Researcher: The target is a methyl-accepting chemotaxis protein from Methanocella.

Target sequence: MKDEYRSCNPGISLEGPLSEEERKTLERKLVKTLNWIGVKIPQEVELKGKKVPLKEVMWDLMSKKECFTEEEKKILYDLEYALERKLKEDIKDVGTDEDKAEVLGHYCEAMGLMRAIVSLKAMVETDRCHDDRQKLSRRITDRRKVEAENWLGFLKRIDIY

Starting binder: MSEKERIKEKIKILEKFLKEIKEQMKLDKKNYEAIVSSTSSSKILGFVAAEYSTMTTLSLGRIDAIRIALKDLKEKL

Modeller: Every structure and binding outcome here comes from a computed prediction of the interface, not from measurement.

Researcher: The first step pairs F17H with M55L. The binder's F17, in helix 1, lies against the target's R28, K32 and L155, and its M55, in helix 2, against L34, W36 and V118. What happens to affinity?

Modeller: Predicted affinity decreases, so the starting design remains the parent, the design each step builds on. L55 keeps methionine's partners, while H17 trades phenylalanine's for the target's V31. A more polar ring may suit that patch less well, but neither swap is tested alone.

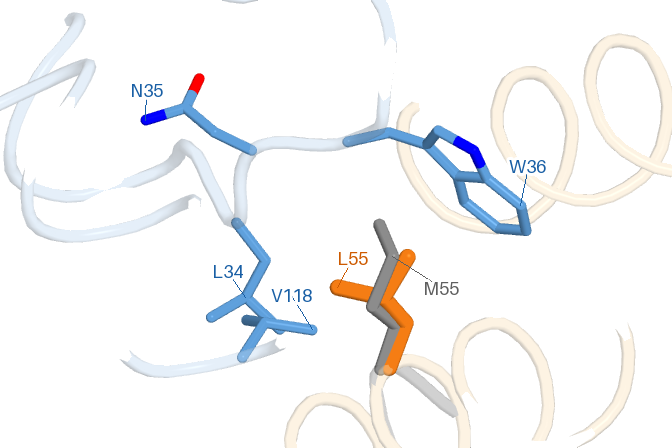
M55L beside the target's L34, N35, W36 and V118, with the old side chain gray, the new one orange and target residues blue. Throughout, dashed lines are the polar contacts of just the one model drawn; some don't hold up in repeat predictions, and the text doesn't count them.

Researcher: Next is E20Y, in helix 1, where the glutamate forms a salt bridge with the target's K32. Is this variant a stronger binder than the parent?

Modeller: No, it is predicted to be weaker, and is dropped. Tyrosine still touches K32 but cannot pair charges with it, and the binder's I35 loses contact with the target's I37. Either loss might contribute in this parent.

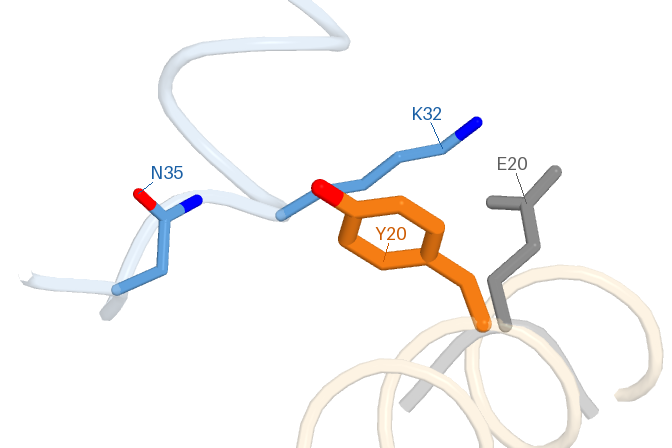
E20Y with the target's K32 and N35.

Researcher: The binder's T54, in helix 2, rests against the target's V118 and K121. Is T54V bad news for binding?

Modeller: No, it is very good news: predicted binding improves greatly, and this becomes the parent. Valine keeps both neighbours and adds the target's R143. It is about the size of threonine, with a methyl in place of the hydroxyl, so it probably sits more comfortably among V118 and the carbon stretches of the lysine and arginine side chains.

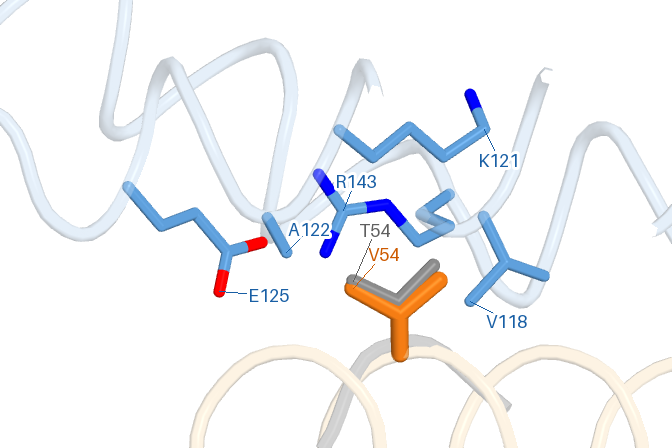
T54V among the target's V118, K121, A122, E125 and R143.

Researcher: The binder's I35, in helix 1, now only grazes the target's I37. Does I35L lose or gain affinity?

Modeller: It gains predicted affinity and is carried forward. Leucine also just brushes I37, so the contacts don't explain the gain. Leucine generally favors a helix more than isoleucine does, which may help.

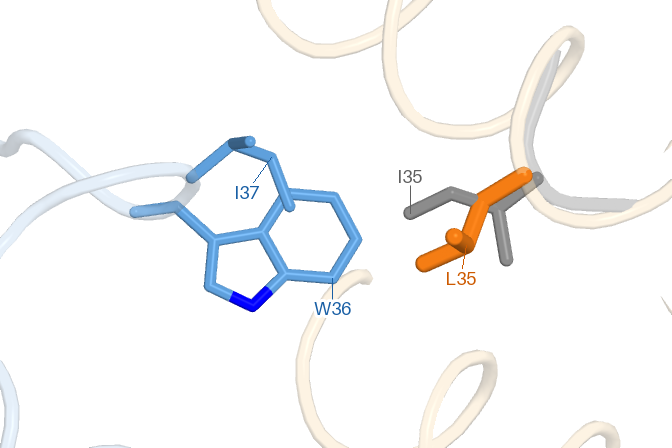
I35L near the target's W36 and I37.

Researcher: Now V48L with D64W, both in helix 2. The binder's V48 touches the target's W36, and its D64 makes a salt bridge with R144. Would this variant lose its grip?

Modeller: Yes, its modelled grip loosens sharply, and the parent stays. L48 has no lasting contact with the target. W64 lies across R144, K145 and A148 without the salt bridge, and the binder's M55 and L58 both lose the target's L34. A bulky neutral ring may be a poor substitute for an acid beside two basic residues, though either swap could be responsible.

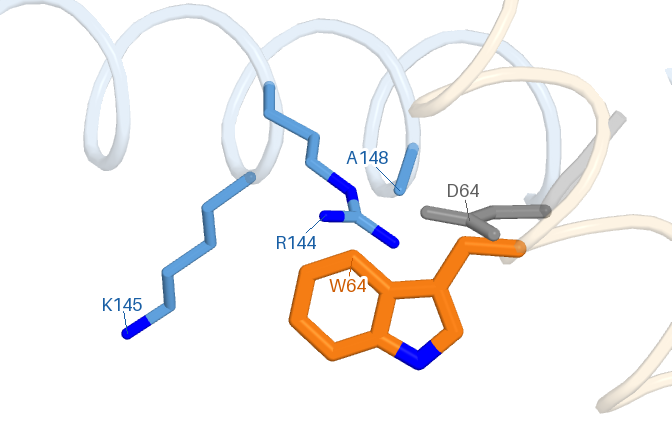
D64W against the target's R144, K145 and A148.

Researcher: Evaluate F17L with D28N, both in helix 1. The binder's F17 now contacts the target's R28, V31, K32 and I160, while its D28 just skims L34 and W36.

Modeller: Predicted affinity increases, and both swaps join the parent. L17 keeps R28 and K32, and N28 hydrogen-bonds to the backbone of the target's L34. Asparagine's amide can donate a hydrogen bond where a charged aspartate cannot, which is a plausible benefit, but the credit can't be divided between the swaps.

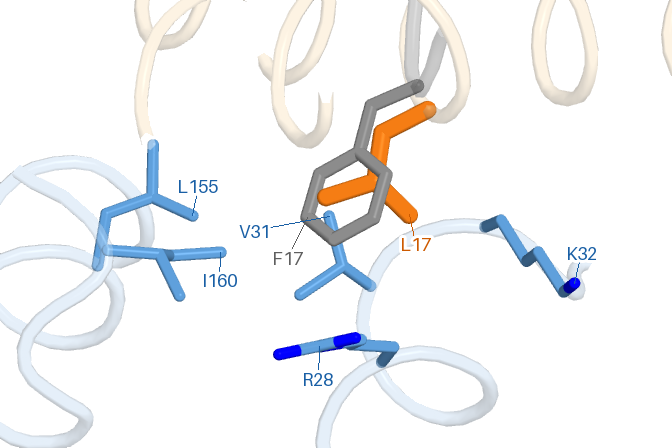
F17L among the target's R28, V31, K32, L155 and I160.

Researcher: The binder's E51, in helix 2, hydrogen-bonds to the target's W36 and S119, pairs with R115, and touches V118 and A122. Does E51A bind more strongly than the parent?

Modeller: No, the prediction is about equivalent, so E51 stays. Alanine retains only a contact with W36, and the binder's Y32, L35 and Y52 lose that ring while F47 gains it. Perhaps the glutamate's bonds only just repay the cost of removing its charge from water. A well-connected residue isn't necessarily an essential one.

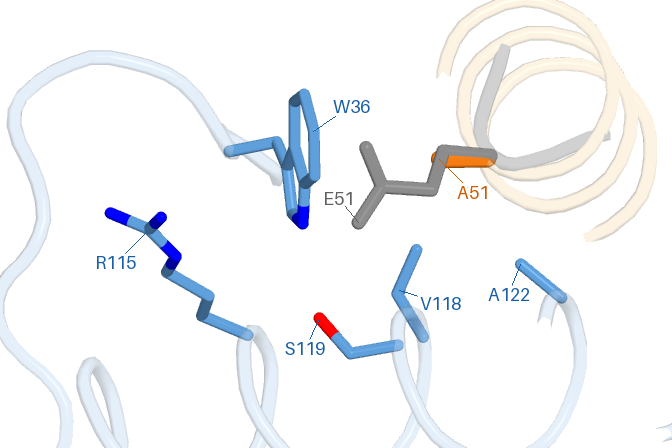
E51A with the target's W36, R115, V118, S119 and A122.

Researcher: Next door, the binder's Y52 leans on the target's W36. Is Y52W bad news?

Modeller: It is neither good nor bad for predicted binding, and isn't kept. Tryptophan meets the same W36 and finds no other partner, so the larger ring seems to offer nothing beyond what tyrosine provides.

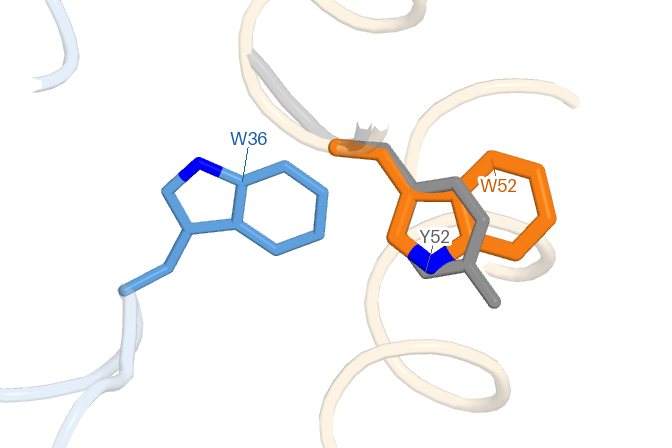
Y52W beside the target's W36.

Researcher: Near the end of helix 2, the binder's L73 touches the target's Y161. Does L73M gain or lose affinity?

Modeller: The prediction shows neither gain nor loss, so leucine stays. Methionine keeps the Y161 contact, suggesting that either nonpolar side chain can cover that ring.

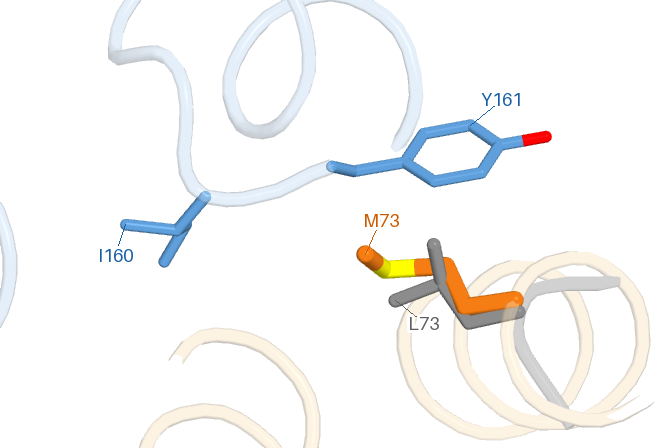
L73M near the target's I160 and Y161.

Researcher: In the current parent, the binder's L35 sits against the target's W36. Would L35F loosen the grip?

Modeller: No, the expected grip stays about the same, and L35 is retained. Phenylalanine makes only glancing contact with W36, and the binder's Y52 loses its own. The added ring apparently finds no useful fit against the tryptophan.

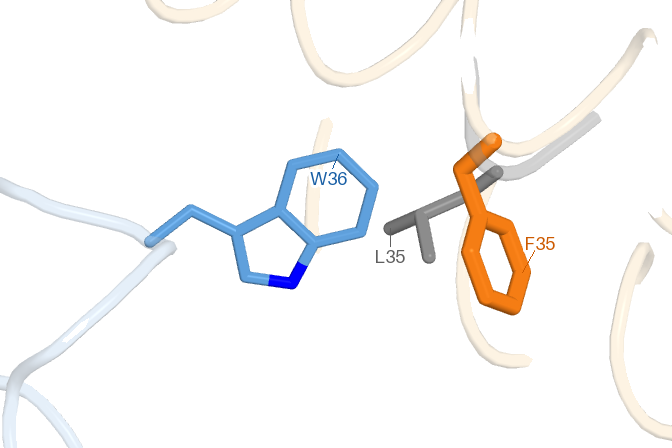
L35F beside the target's W36.

Researcher: The binder's R62, in helix 2, hydrogen-bonds to the target's backbone at L30 and V31, forms a salt bridge with E147 and lies against W151. What is the effect of R62F?

Modeller: Predicted affinity decreases steeply, and arginine stays. Phenylalanine touches the target's V31, W151 and L155 but can make none of those polar bonds. Helix 1 suffers too: the binder's I13 and L17 lose the target's R28, and N28 loses its bond to L34. Arginine probably anchors the interface by linking two separate stretches of the target, a job that nonpolar contact doesn't replace.

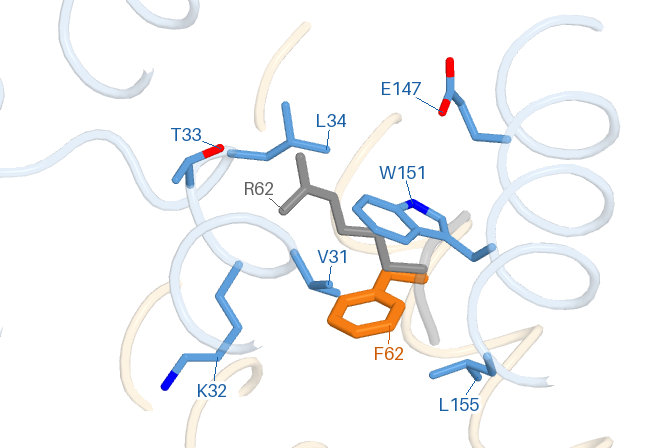
R62F among the target's V31, K32, T33, L34, E147, W151 and L155.

Researcher: The binder's E20 still has its salt bridge to the target's K32. Is E20G a stronger binder?

Modeller: No, it is modelled as equivalent, and the parent is unchanged. Glycine scarcely reaches K32, so that salt bridge appears to contribute little in this parent.

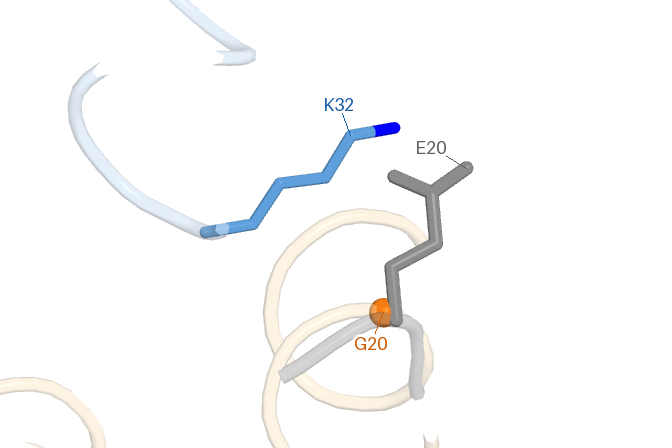
E20G beside the target's K32.

Researcher: Then E20Y comes up again, replacing the same partner of K32, now in the current parent. Is it bad news?

Modeller: Neither good nor bad this time, by prediction, and E20 stays. Tyrosine rests on the target's K32, and the binder's R62 gains a hydrogen bond to the backbone of the target's T33. With glycine also tolerated, the earlier setback is hard to blame on the salt bridge alone. A swap's effect can depend on the design around it.

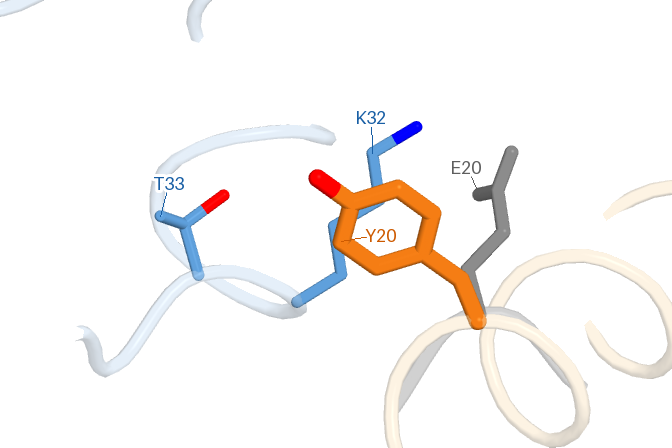
E20Y with the target's K32 and T33.

Researcher: The binder's I21, in helix 1, also contacts the target's K32. Does I21V lose or gain affinity?

Modeller: Neither, in the prediction, so it isn't adopted. Valine still reaches K32, and although a few contacts with the target's W36 and K64 disappear elsewhere, isoleucine's extra carbon seems dispensable.

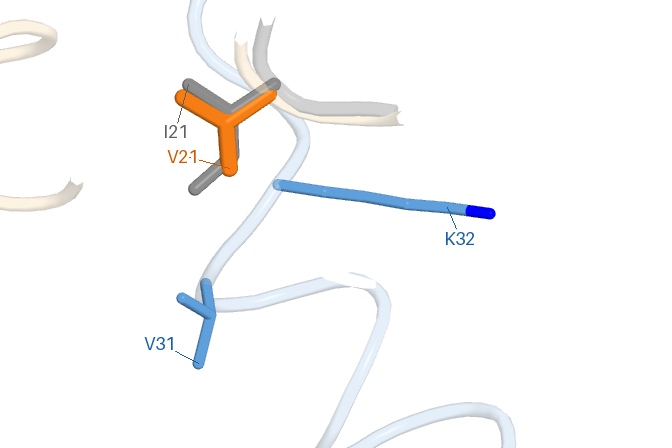
I21V near the target's V31 and K32.

Researcher: The binder's D72, in helix 2, touches and hydrogen-bonds to the target's Y161. Would D72K lose grip?

Modeller: No, the computed grip holds steady, and D72 remains. Lysine lies against Y161 without the hydrogen bond. Since even reversing the charge makes little difference, neither the charge nor that bond looks important.

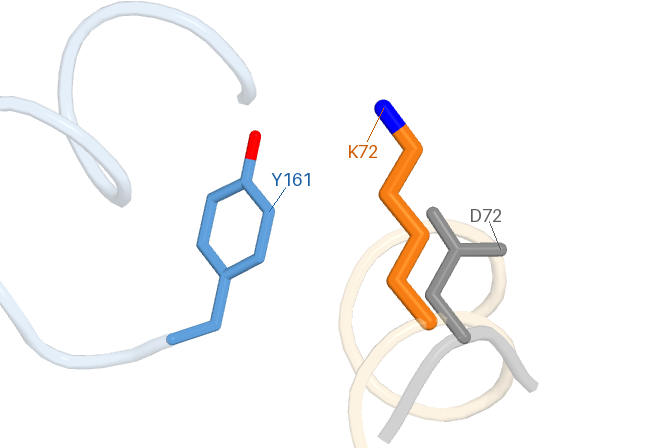
D72K beside the target's Y161.

Researcher: Evaluate I21V together with A65L. The binder's I21 touches the target's K32, and its A65, in helix 2, nestles against A148, W151 and L152.

Modeller: Predicted affinity falls a long way, and the pair is rejected. L65 keeps A148 and L152 but loses W151, V21 no longer holds any steady contact, and the binder's I13, L14 and L17 lose partners too. Because I21V alone is neutral, suspicion falls on A65L or on the combination. Leucine is probably too large for this spot and shifts the binder.

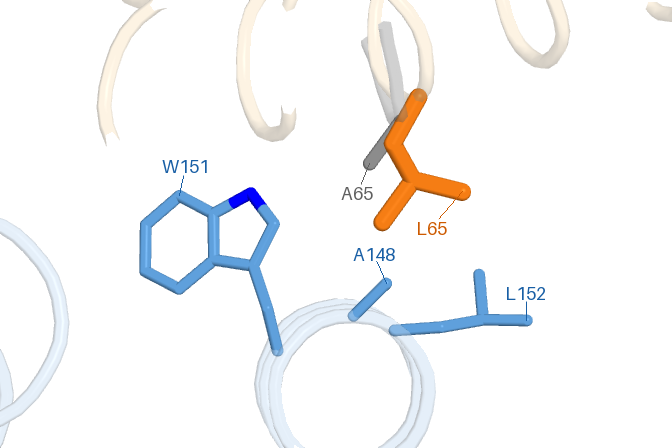
A65L against the target's A148, W151 and L152, with the old binder laid onto the new pose.

Researcher: Which design is best overall?

Modeller: The one carrying T54V, I35L, F17L and D28N. It is predicted to bind far better than the starting design, and its modelled interface is confident.

Final binder: MSEKERIKEKIKILEKLLKEIKEQMKLNKKNYEALVSSTSSSKILGFVAAEYSVMTTLSLGRIDAIRIALKDLKEKL

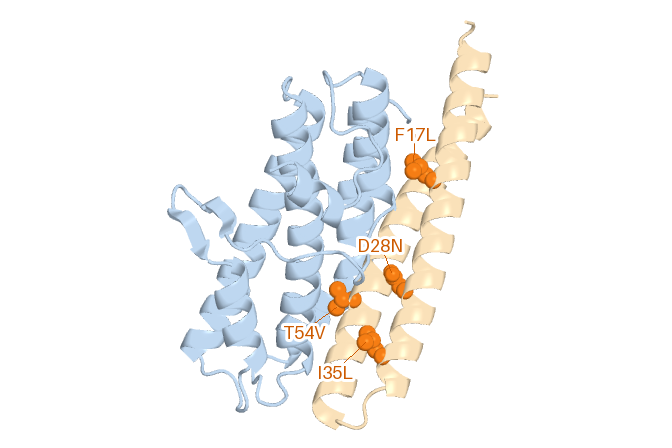
The whole final complex, with the target pale blue, the binder pale orange and the side chains that differ from the start as orange spheres.

Researcher: What does this target want from a binder?

Modeller: The clearest preferences lie along the binder's helix 2. The predictions favor valine over threonine at 54, a compact nonpolar side chain against the target's V118, K121 and R143. They favor arginine at 62, linking the target's E147 to its L30 and V31 backbone, and apparently a small residue at 65, where the helix passes close to A148, W151 and L152.

In helix 1 they favor leucine over isoleucine at 35, near the target's W36, and the combination of L17 against R28 and K32 with N28 bonded to the L34 backbone. The binder's F47 and L58 also supply nonpolar contact, but are never varied. Positions 20, 21, 51, 52, 72 and 73 tolerate the single swaps tried in the improved parent, without any predicted gain.

The predictions argue against replacing the binder's R62 with a nonpolar ring, against bulk at 65, and against the pairs V48L with D64W and F17H with M55L. Keeping V48 and the salt bridge from D64 to the target's R144 is the cautious choice. Overall, they favor side chains that suit the space and polarity of their site over simply larger ones.